Researcher: The target is a BLUF domain-containing protein from Pirellulaceae.

Target sequence: MGQNNLENQLSRLIYCSETIKPLPMDGFMHIRRTTRDNNELNDITGLLAYGEGRFLQILEGSRDIVSETYARILDDPLHHSCCLIQFTSCSERFFDGWTMRHLTVQQDTLEQIGFFERFQPQLWSADRCLSFALKYSVWTGKNEADAHSALTAV

Starting nanobody, numbered sequentially along the chain: QVQLQESGGGLVQAGGSLRLSCAASGTIGFILRMGWYRQAPGKQREWVAGIFPDGSTSYADFVKGRFTISRDNAKNTVFLQMNSLKPEDTAVYYCNRFLVRRGETYDPWGKGTQVTVSS

Predicted starting complex, target first:
């Protein structure tokens, strides 16, 4: 459908995926570099979380660019079993002021923010994924020095 | 464009209660998340409480069970019930939609609502 508004509509996409093996640091750095390069050029914001051999990613930007970004993610050999959790239009960004927030999820931190299950985003609703991202960021802000040394800066 | 309006502040004796409201207008849907913040004279604005997309909540340590954040999606309104108020709670209270990073916020700050707790 070729309506002009579709190309510029702010959208949010949430997906999860798996890796075949524990992600080494160079694999995580590759994902970070690829995401950052594309996001800076295309005004995409969001969050990428890794834990328990799984990724959770949230992408915000124009509908057409977010669609293209997800297509490239599906072709990336580091991602397996990609599962789209949500793709919707939205009126606001949750991650404004960032290119992409990168997190390595630790179970102790997950429990401190009220998530008493393991990191299993494939089982979470879209709203739970968003709450995770927001709560993790509130927690990280309170413990910024310690958490930032363990997490990738944008 | 979303507009946020704080209300419900006032003068109250220590030990008393107040209920603050944050009404949102201009939004297409209900507010998925909201934070309450406060600023005392000469101090930095600080986060007080948040309500999140899945309905869960979080509070600053100084709240110590005295405040409760809640949401009425039908009215696009977020509340802060404040009990057992102390003189240290005296501040202008603001609501804002928090972002993922470092307590950054999405909206311009409003006028806020003054809470004054007397001894």
């Amino acid at each position: 459908m070729g309506q002009n508004n579709l190309e510029n509509q702010l959208s949010r996409l949430i997906y999860c995926s798996e890796t075949i093996k524990p992600l080494p640091m160079d694999g995580f750095m590759h994902i970070r570099r690829t995401t950052r390069d594309n996001n800076e050029l295309n005004d995409i914001t969001g969050l990428l979380a890794y834990g328990e051999g799984r990724f959770l990613q949230i992408l915000e930007g124009s509908r057409d660019i977010v669609s293209e970004t997800y297509a490239r993610i599906l072709d990336d050999p580091l991602h397996h079993s990609c599962c789209l959790i949500q793709f919707t239009s939205c009126s606001e960004r949750f991650f404004d002021g960032w290119t992409m927030r990168h997190l390595t999820v630790q179970q102790d931190t997950l429990e401190q923010i009220g998530f008493f299950e393991r990191f299993q985003p494939q089982l979470w609703s879209a709203d739970r994924c968003l709450s995770f991202a927001l709560k993790y960021s509130v927690w990280t802000g309170k413990n910024e020095a310690d958490a930032h040394s363990a997490l990738t800066a944008v | 464009q979303v507009q946020l309006q704080e209300s419900g502040g006032g003068l109250v004796q220590a030990g008393g209660s107040l209920r603050l409201s944050c009404a949102a207008s201009g939004t297409i849907g209900f507010i998925l998340r909201m934070g309450w913040y406060r600023q005392a004279p000469g101090k930095q604005r600080e986060w007080v409480a948040g309500i999140f997309p899945d309905g869960s909540t979080s509070y600053a340590d100084f709240v110590k069970g005295r405040f409760t954040i809640s949401r009425d999606n039908a009215k696009n309104t977020v509340f802060l019930q404040m009990n057992s108020l102390k003189p240290e709670d005296t501040a202008v209270y603001y609501c804002n939609r928090f972002l993922v990073r470092r307590g950054e916020t999405y909206d311009p700050w409003g006028k806020g609502t003054q809470v004054t707790v007397s001894s």

Modeller: All structures and outcomes here are computed predictions, and none has been checked by experiment.

Researcher: The first trial puts F52D+S56Q+L99F+R101V into the nanobody. In CDR2, F52 packs against target L134 and K135, and S56 hydrogen-bonds to K135. In CDR3, L99 touches target F94 and R101 touches target W98. What happens?

Modeller: It is a predicted loss, so the starting design remains the current lead. The variant has no reliable placement on the target. A charged aspartate beside target L134 may be unfavourable, but any of the four substitutions could contribute.

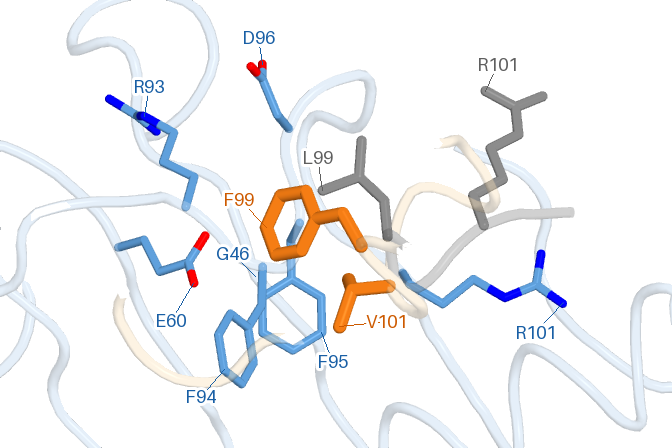
R101V and L99F overlaid on the earlier pose near target F94, F95 and R101, with old side chains gray, new ones orange and target residues blue. Each close-up shows one of several predicted models, with close polar atoms joined by dashes; only those that persist from model to model count as bonds in the text.

Researcher: What about I28Y+R33P in CDR1? I28 has no lasting contact, while R33 forms a salt bridge with target E92 and lies against F94.

Modeller: The pair brings a predicted loss, with no dependable pose. Proline restricts the backbone and removes its amide hydrogen, which might distort the end of CDR1, though the tyrosine cannot be cleared.

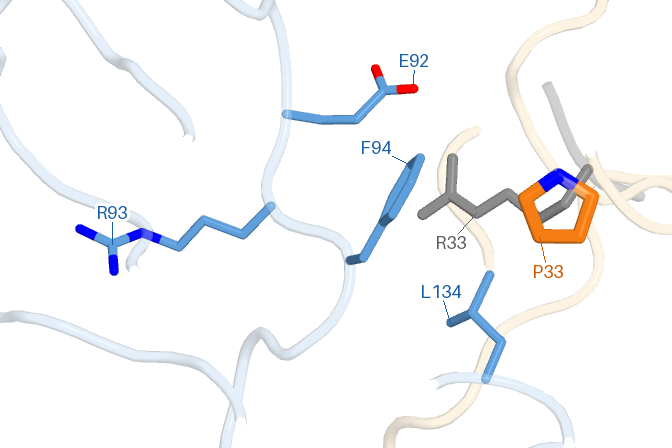
R33P with target E92, R93, F94 and L134.

Researcher: And S56G+L99F, changing the serine bonded to target K135 and the leucine on target F94?

Modeller: A predicted loss, and the binding geometry is uncertain. Glycine has no hydroxyl to offer the lysine, and phenylalanine may crowd F94. L99F now appears in two losses, but never alone.

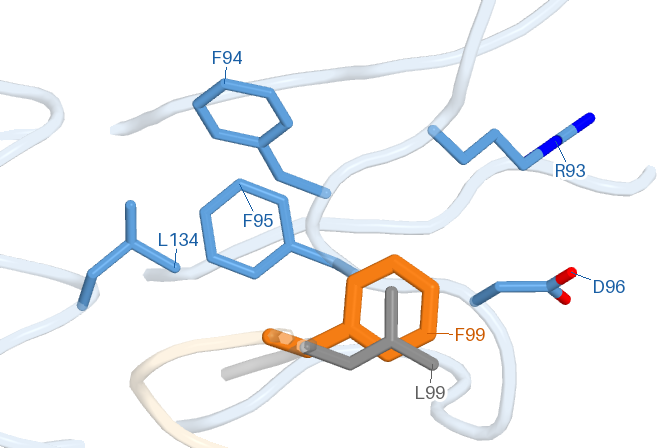
L99F overlaid on the earlier pose, near target R93, F94 and L134.

Researcher: Next is F52Q+P53L. F52 rests on target L134 and K135, and P53 nestles among target F94, D127, L130, S131 and L134.

Modeller: The prediction is a loss, without a settled pose. Both rings sit against a target helix, and a polar glutamine and a longer leucine probably fit that surface less well.

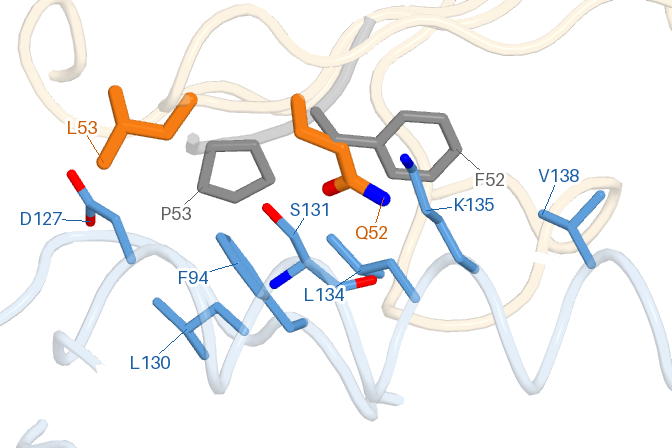
P53L and F52Q overlaid on the earlier pose, near target L130, S131, L134 and K135.

Researcher: How does P53L+Y59P+R101V+Y106M fare? P53 sits on that helix, Y59 has no regular partner, R101 touches target W98, and Y106 lies against target E92 and R93.

Modeller: These four give a predicted loss and no trustworthy complex. P53L and R101V both recur from earlier losses, and proline at 59 could disturb the nanobody's own backbone, so the cause stays open.

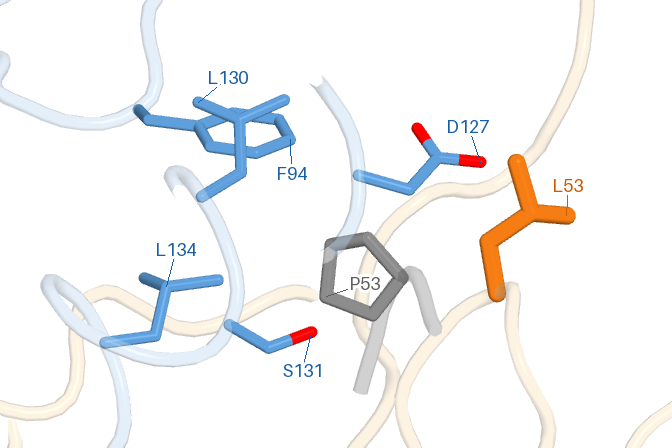
P53L overlaid on the earlier pose, near target F94, D127, L130 and L134.

Researcher: Then T57F+R101F? T57 in CDR2 only grazes target K135, and the nanobody's R101 lies on target W98.

Modeller: That is a predicted gain, and it becomes the current lead. The pose shifts, and F101 packs against the target's R101, while F57 still only grazes K135. An aromatic ring can lie favourably along an arginine, where a second positive charge might be repelled. That suggests position 101 matters more, although the two substitutions are not separated.

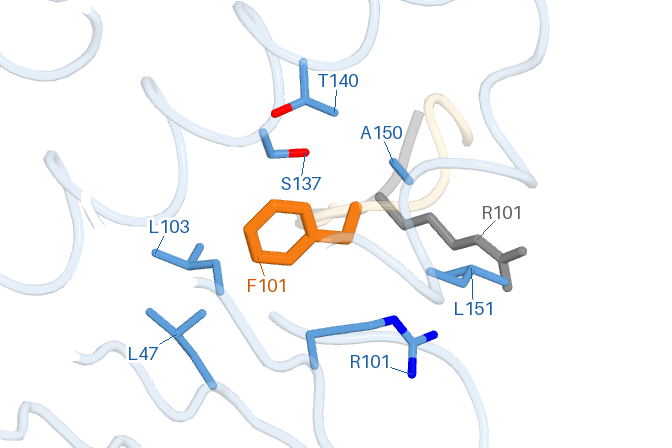
R101F with target L47, R101, L103 and S137.

Researcher: On that lead comes P53T+D54S+R97E+F101Q. P53 packs on the target helix and F101 on target R101. D54 lies against target D127, forms a salt bridge with R128 and hydrogen-bonds to S131. R97 pairs with target E92.

Modeller: The predicted loss is large, and no clear pose emerges. Serine cannot keep the salt bridge to R128, and glutamate at 97 would put like charges together near E92. Two packing rings also disappear, so several causes are plausible.

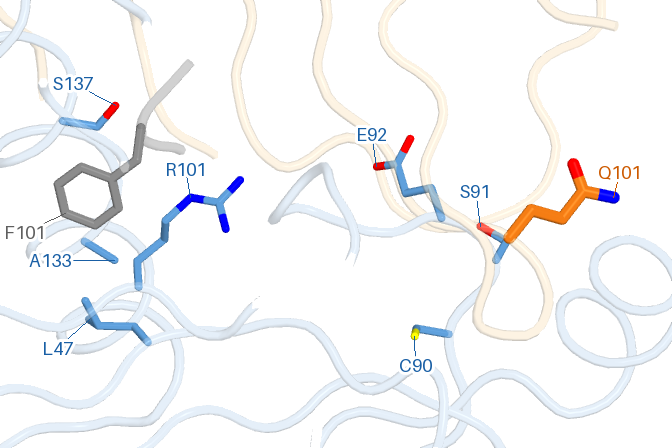
F101Q overlaid on the earlier pose, near target L47, R101, A133 and S137.

Researcher: What does F98M+V100P do in CDR3? F98 touches target L134. V100 packs on target F95, A133, L134 and S137, and its backbone hydrogen-bonds to that of F94.

Modeller: A predicted gain makes this the current lead. M98 stays on L134, and P100 packs against F94, F95 and L134. The backbone bond goes, as do the contacts of nanobody L32 with F94 and of nanobody R33 and P53 with L134. Contacts alone therefore don't explain the gain. Proline may hold the loop in a suitable shape, or flexible methionine may fit more easily.

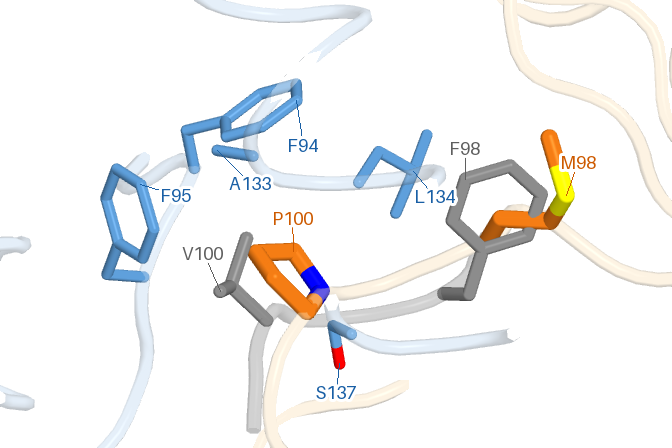
V100P and F98M with target F94, F95, A133, L134 and S137.

Researcher: Further along CDR3, what of R102Y+G103S? R102 brushes target D96, and G103 makes no consistent contact.

Modeller: Here the result is a predicted loss. Y102 only skims target W98, and S103 skims D96. These marginal contacts explain little, though a positive charge near D96 or the flexibility of glycine may have been useful.

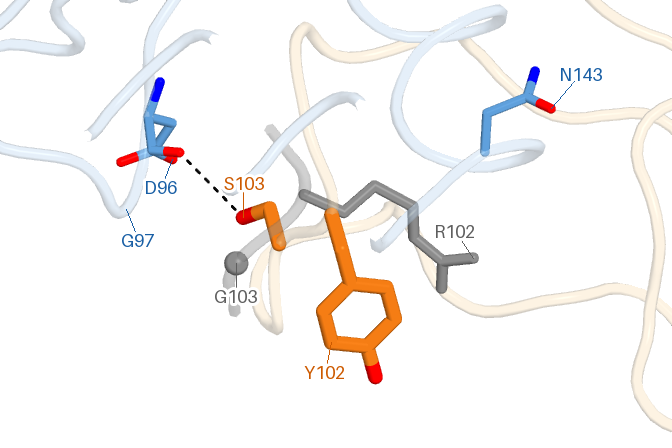
R102Y and G103S with target D96, G97 and N143.

Researcher: Now F52V+L99E+P100E+R102H. F52 lies on target L134 and K135, and P100 on target F94, F95 and L134. L99 lightly touches target R93, F94 and L134, and R102 brushes D96.

Modeller: They produce a large predicted loss and no credible placement. Two carboxylates would face a mostly hydrophobic patch, where shedding water is likely to be costly. Valine at 52 also offers less packing surface.

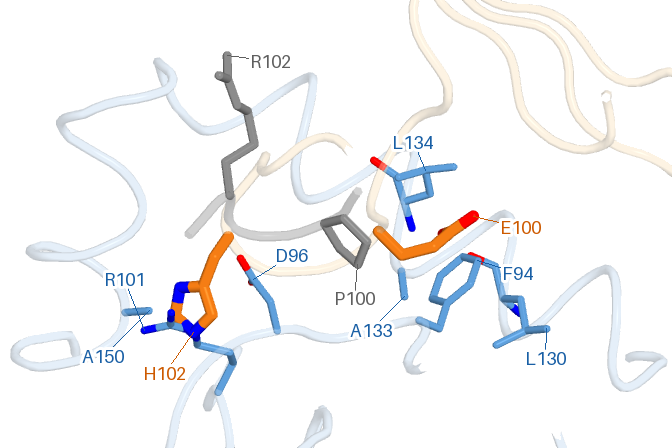
P100E and R102H overlaid on the earlier pose, near target F94, D96 and L134.

Researcher: What about F30Q+L32F+R33T+E104R? In CDR1, F30 and L32 have no lasting contacts, while R33 pairs with target E92 and packs on F94. E104 in CDR3 has no regular partner.

Modeller: This set yields a large predicted gain and becomes the current lead. The pose shifts. Q30 hydrogen-bonds to the backbone of target S89 and packs on C90, and T33 lies against F94 and L134. F32 has no stable contact, and R104 skims target D96 and H148. Nanobody I31 now reaches F94 and L130, and L99 packs on F94.

The smaller threonine may let CDR1 settle closer, and R104 may suit acidic D96 better than glutamate does. No substitution can take sole credit, but the salt bridge from position 33 appears dispensable in this combination.

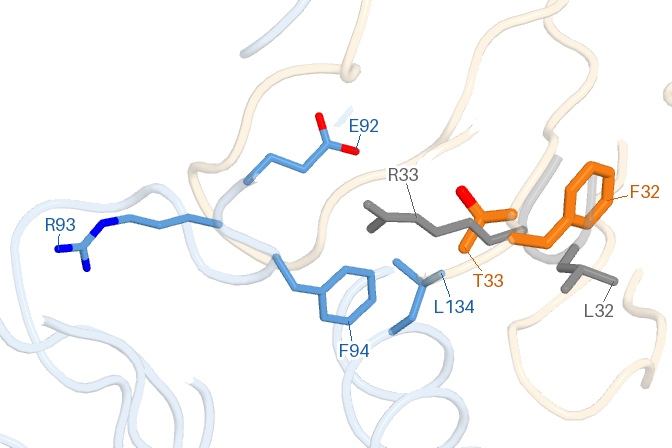
R33T and L32F with target E92, R93, F94 and L134.

Researcher: From there, G29S+R97L? G29 in CDR1 grazes target S91 and E92, and R97 forms a salt bridge with E92.

Modeller: A large loss is predicted, with the pose left unresolved. With R33 already replaced, leucine removes the remaining salt bridge to E92. Position 29 may also need the small size or backbone freedom of glycine.

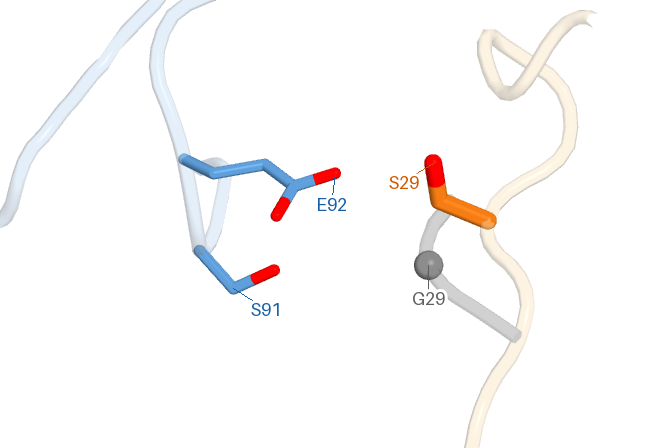
G29S with target S91 and E92.

Researcher: And F52Y+S56L? F52 packs on target L134 and K135, and S56 hydrogen-bonds to K135.

Modeller: It comes out as a predicted loss. Y52 keeps its packing, adds target S131 and hydrogen-bonds to target E144 and H148, while L56 hardly reaches K135. The pose moves: framework W47 leaves target V138 for E144 and A145, framework Y37 meets target T152, and F101 loses target L47 and R101. The new contacts apparently fail to repay the lost packing and serine hydrogen bond.

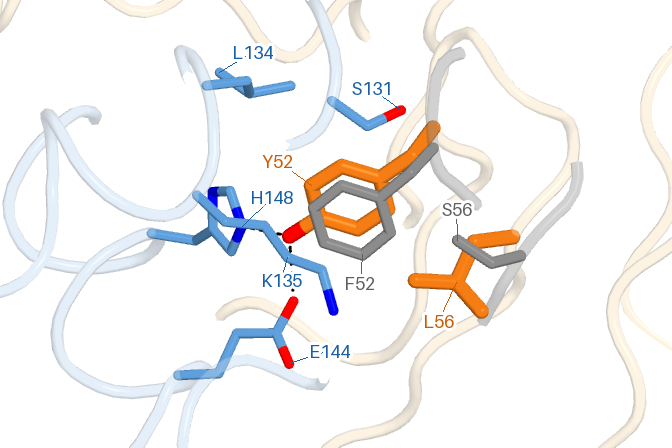
F52Y and S56L with target L134, K135, E144 and H148.

Researcher: Q30F+T33R+P100V+F101R restores four starting residues. Q30 meets target S89 and C90, T33 meets F94 and L134, and P100 meets F94, F95 and L134. F101 packs on target L47, R101 and S137, with a backbone hydrogen bond to S137.

Modeller: Reverting them means a large predicted loss and no reliable pose. Each comes from an earlier gain, which supports their value as a group without showing which matters most.

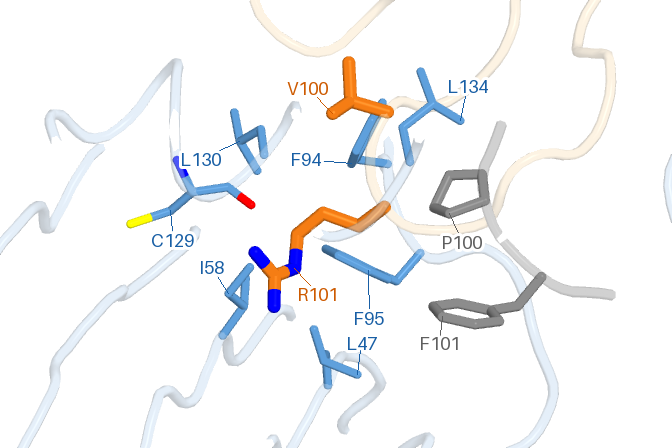
F101R and P100V overlaid on the earlier pose, near target L47, F94, F95 and L134.

Researcher: How about Q30R+T33V+P53F+F101R? Q30 bonds to the target S89 backbone, T33 touches F94 and L134, P53 touches D127, L130 and S131, and F101 sits by L47, R101 and S137.

Modeller: The outcome is a large predicted loss, and the complex is poorly defined. Phenylalanine may be too bulky at 53, and arginine at 101 could repel the target's R101. The CDR1 substitutions may contribute too.

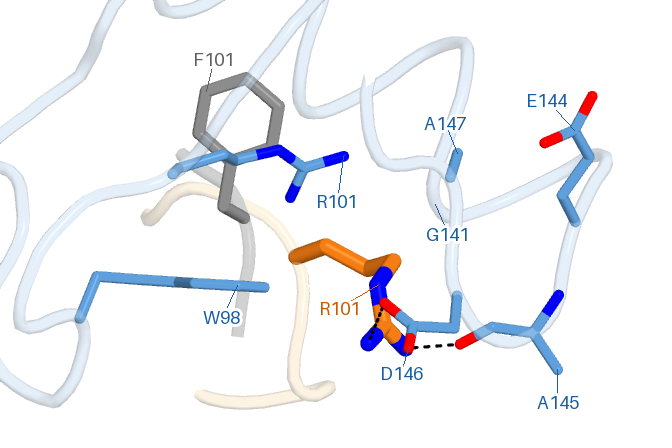
F101R with target W98, R101, E144 and D146.

Researcher: Then G29F+F101V, at the glycine beside target S91 and E92 and the ring on target L47, R101 and S137?

Modeller: No dependable pose forms, and the predicted loss is large. Valine is hydrophobic but probably too short to span the surface that F101 covers. A ring at 29 could also crowd the neighbouring target loop.

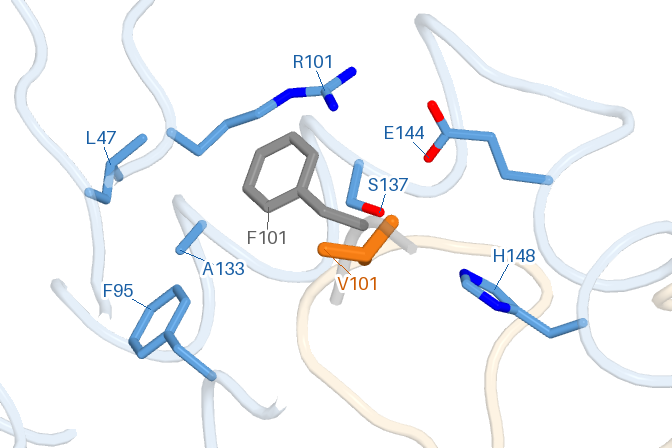
F101V overlaid on the earlier pose, near target L47, R101 and S137.

Researcher: What follows from Q30L+P100L? Q30 bonds to the target S89 backbone and touches C90, and P100 lies on target F94, F95 and L134.

Modeller: A large predicted loss, with an uncertain placement. Leucine's side chain cannot hydrogen-bond at 30, and at 100 it lacks the compact ring that constrains the backbone. Either could be responsible.

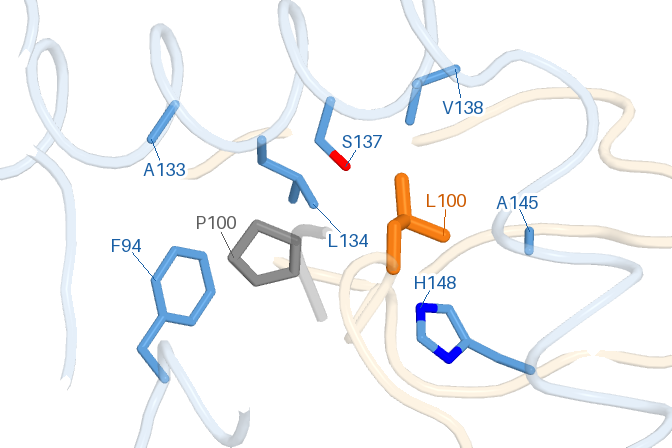
P100L overlaid on the earlier pose, near target F94, A133, L134 and S137.

Researcher: And P100I+R104A? P100 packs on target F94, F95 and L134, and R104 skims target D96 and H148.

Modeller: This pair is a large predicted loss. I100 keeps all three partners and adds target A133, while A104 has no lasting contact. However, nanobody L99 loses F94, and F101 loses both its packing and its backbone bond with S137. Isoleucine may displace its neighbours in the loop, although removing the arginine could also matter.

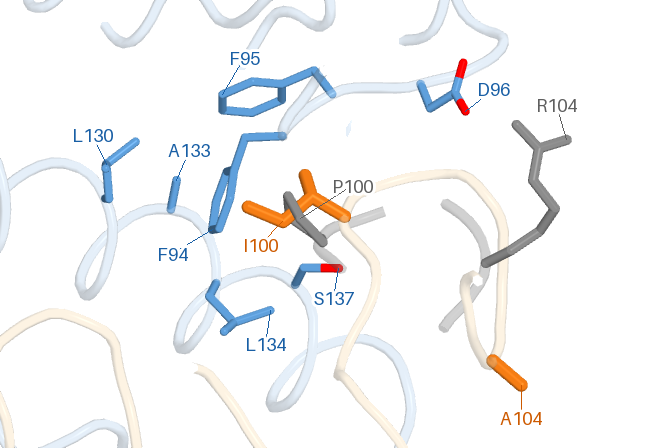
P100I and R104A with target F94, F95, D96, A133 and L134.

Researcher: Which design is best overall?

Modeller: The one carrying T57F+R101F, F98M+V100P and F30Q+L32F+R33T+E104R. It is a large predicted gain over the start, with a confidently modelled interface.

Its sequence is: QVQLQESGGGLVQAGGSLRLSCAASGTIGQIFTMGWYRQAPGKQREWVAGIFPDGSFSYADFVKGRFTISRDNAKNTVFLQMNSLKPEDTAVYYCNRMLPFRGRTYDPWGKGTQVTVSS

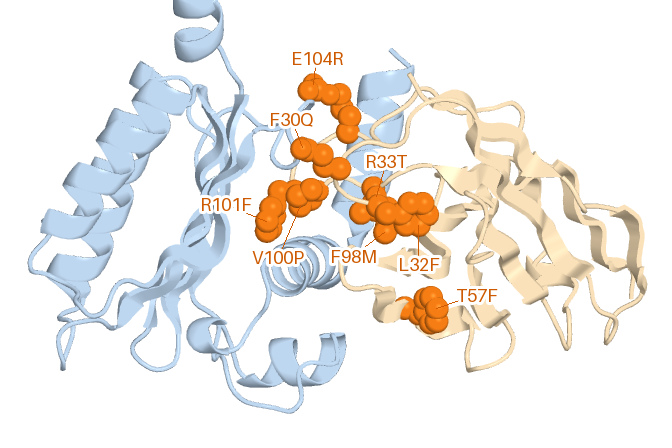
The whole final complex, with the target pale blue, the nanobody pale orange and side chains that differ from the start as orange spheres.

Researcher: What does this target want from a binder?

Modeller: The predictions favour close packing on target F94, F95, L130 and L134, supplied by nanobody I31, a small T33, aromatic F52, compact P53, and M98, L99 and P100. Proline at 100 seems to help by positioning its neighbours. They also favour an aromatic ring at 101 against target L47, R101 and S137, with framework W47 on target V138.

Around that core, the favoured polar partners are nanobody Q30 for the target S89 backbone, acidic D54 for R128 and S131, the S56 hydroxyl for K135, and basic R97 for E92.

The predictions disfavour acidic residues at 97, 99 and 100, more bulk at 29 or 53, and losing the ring at 52 or 101. Extra contacts at one position can come with losses elsewhere. Because every trial combines substitutions, each single-position preference remains an inference.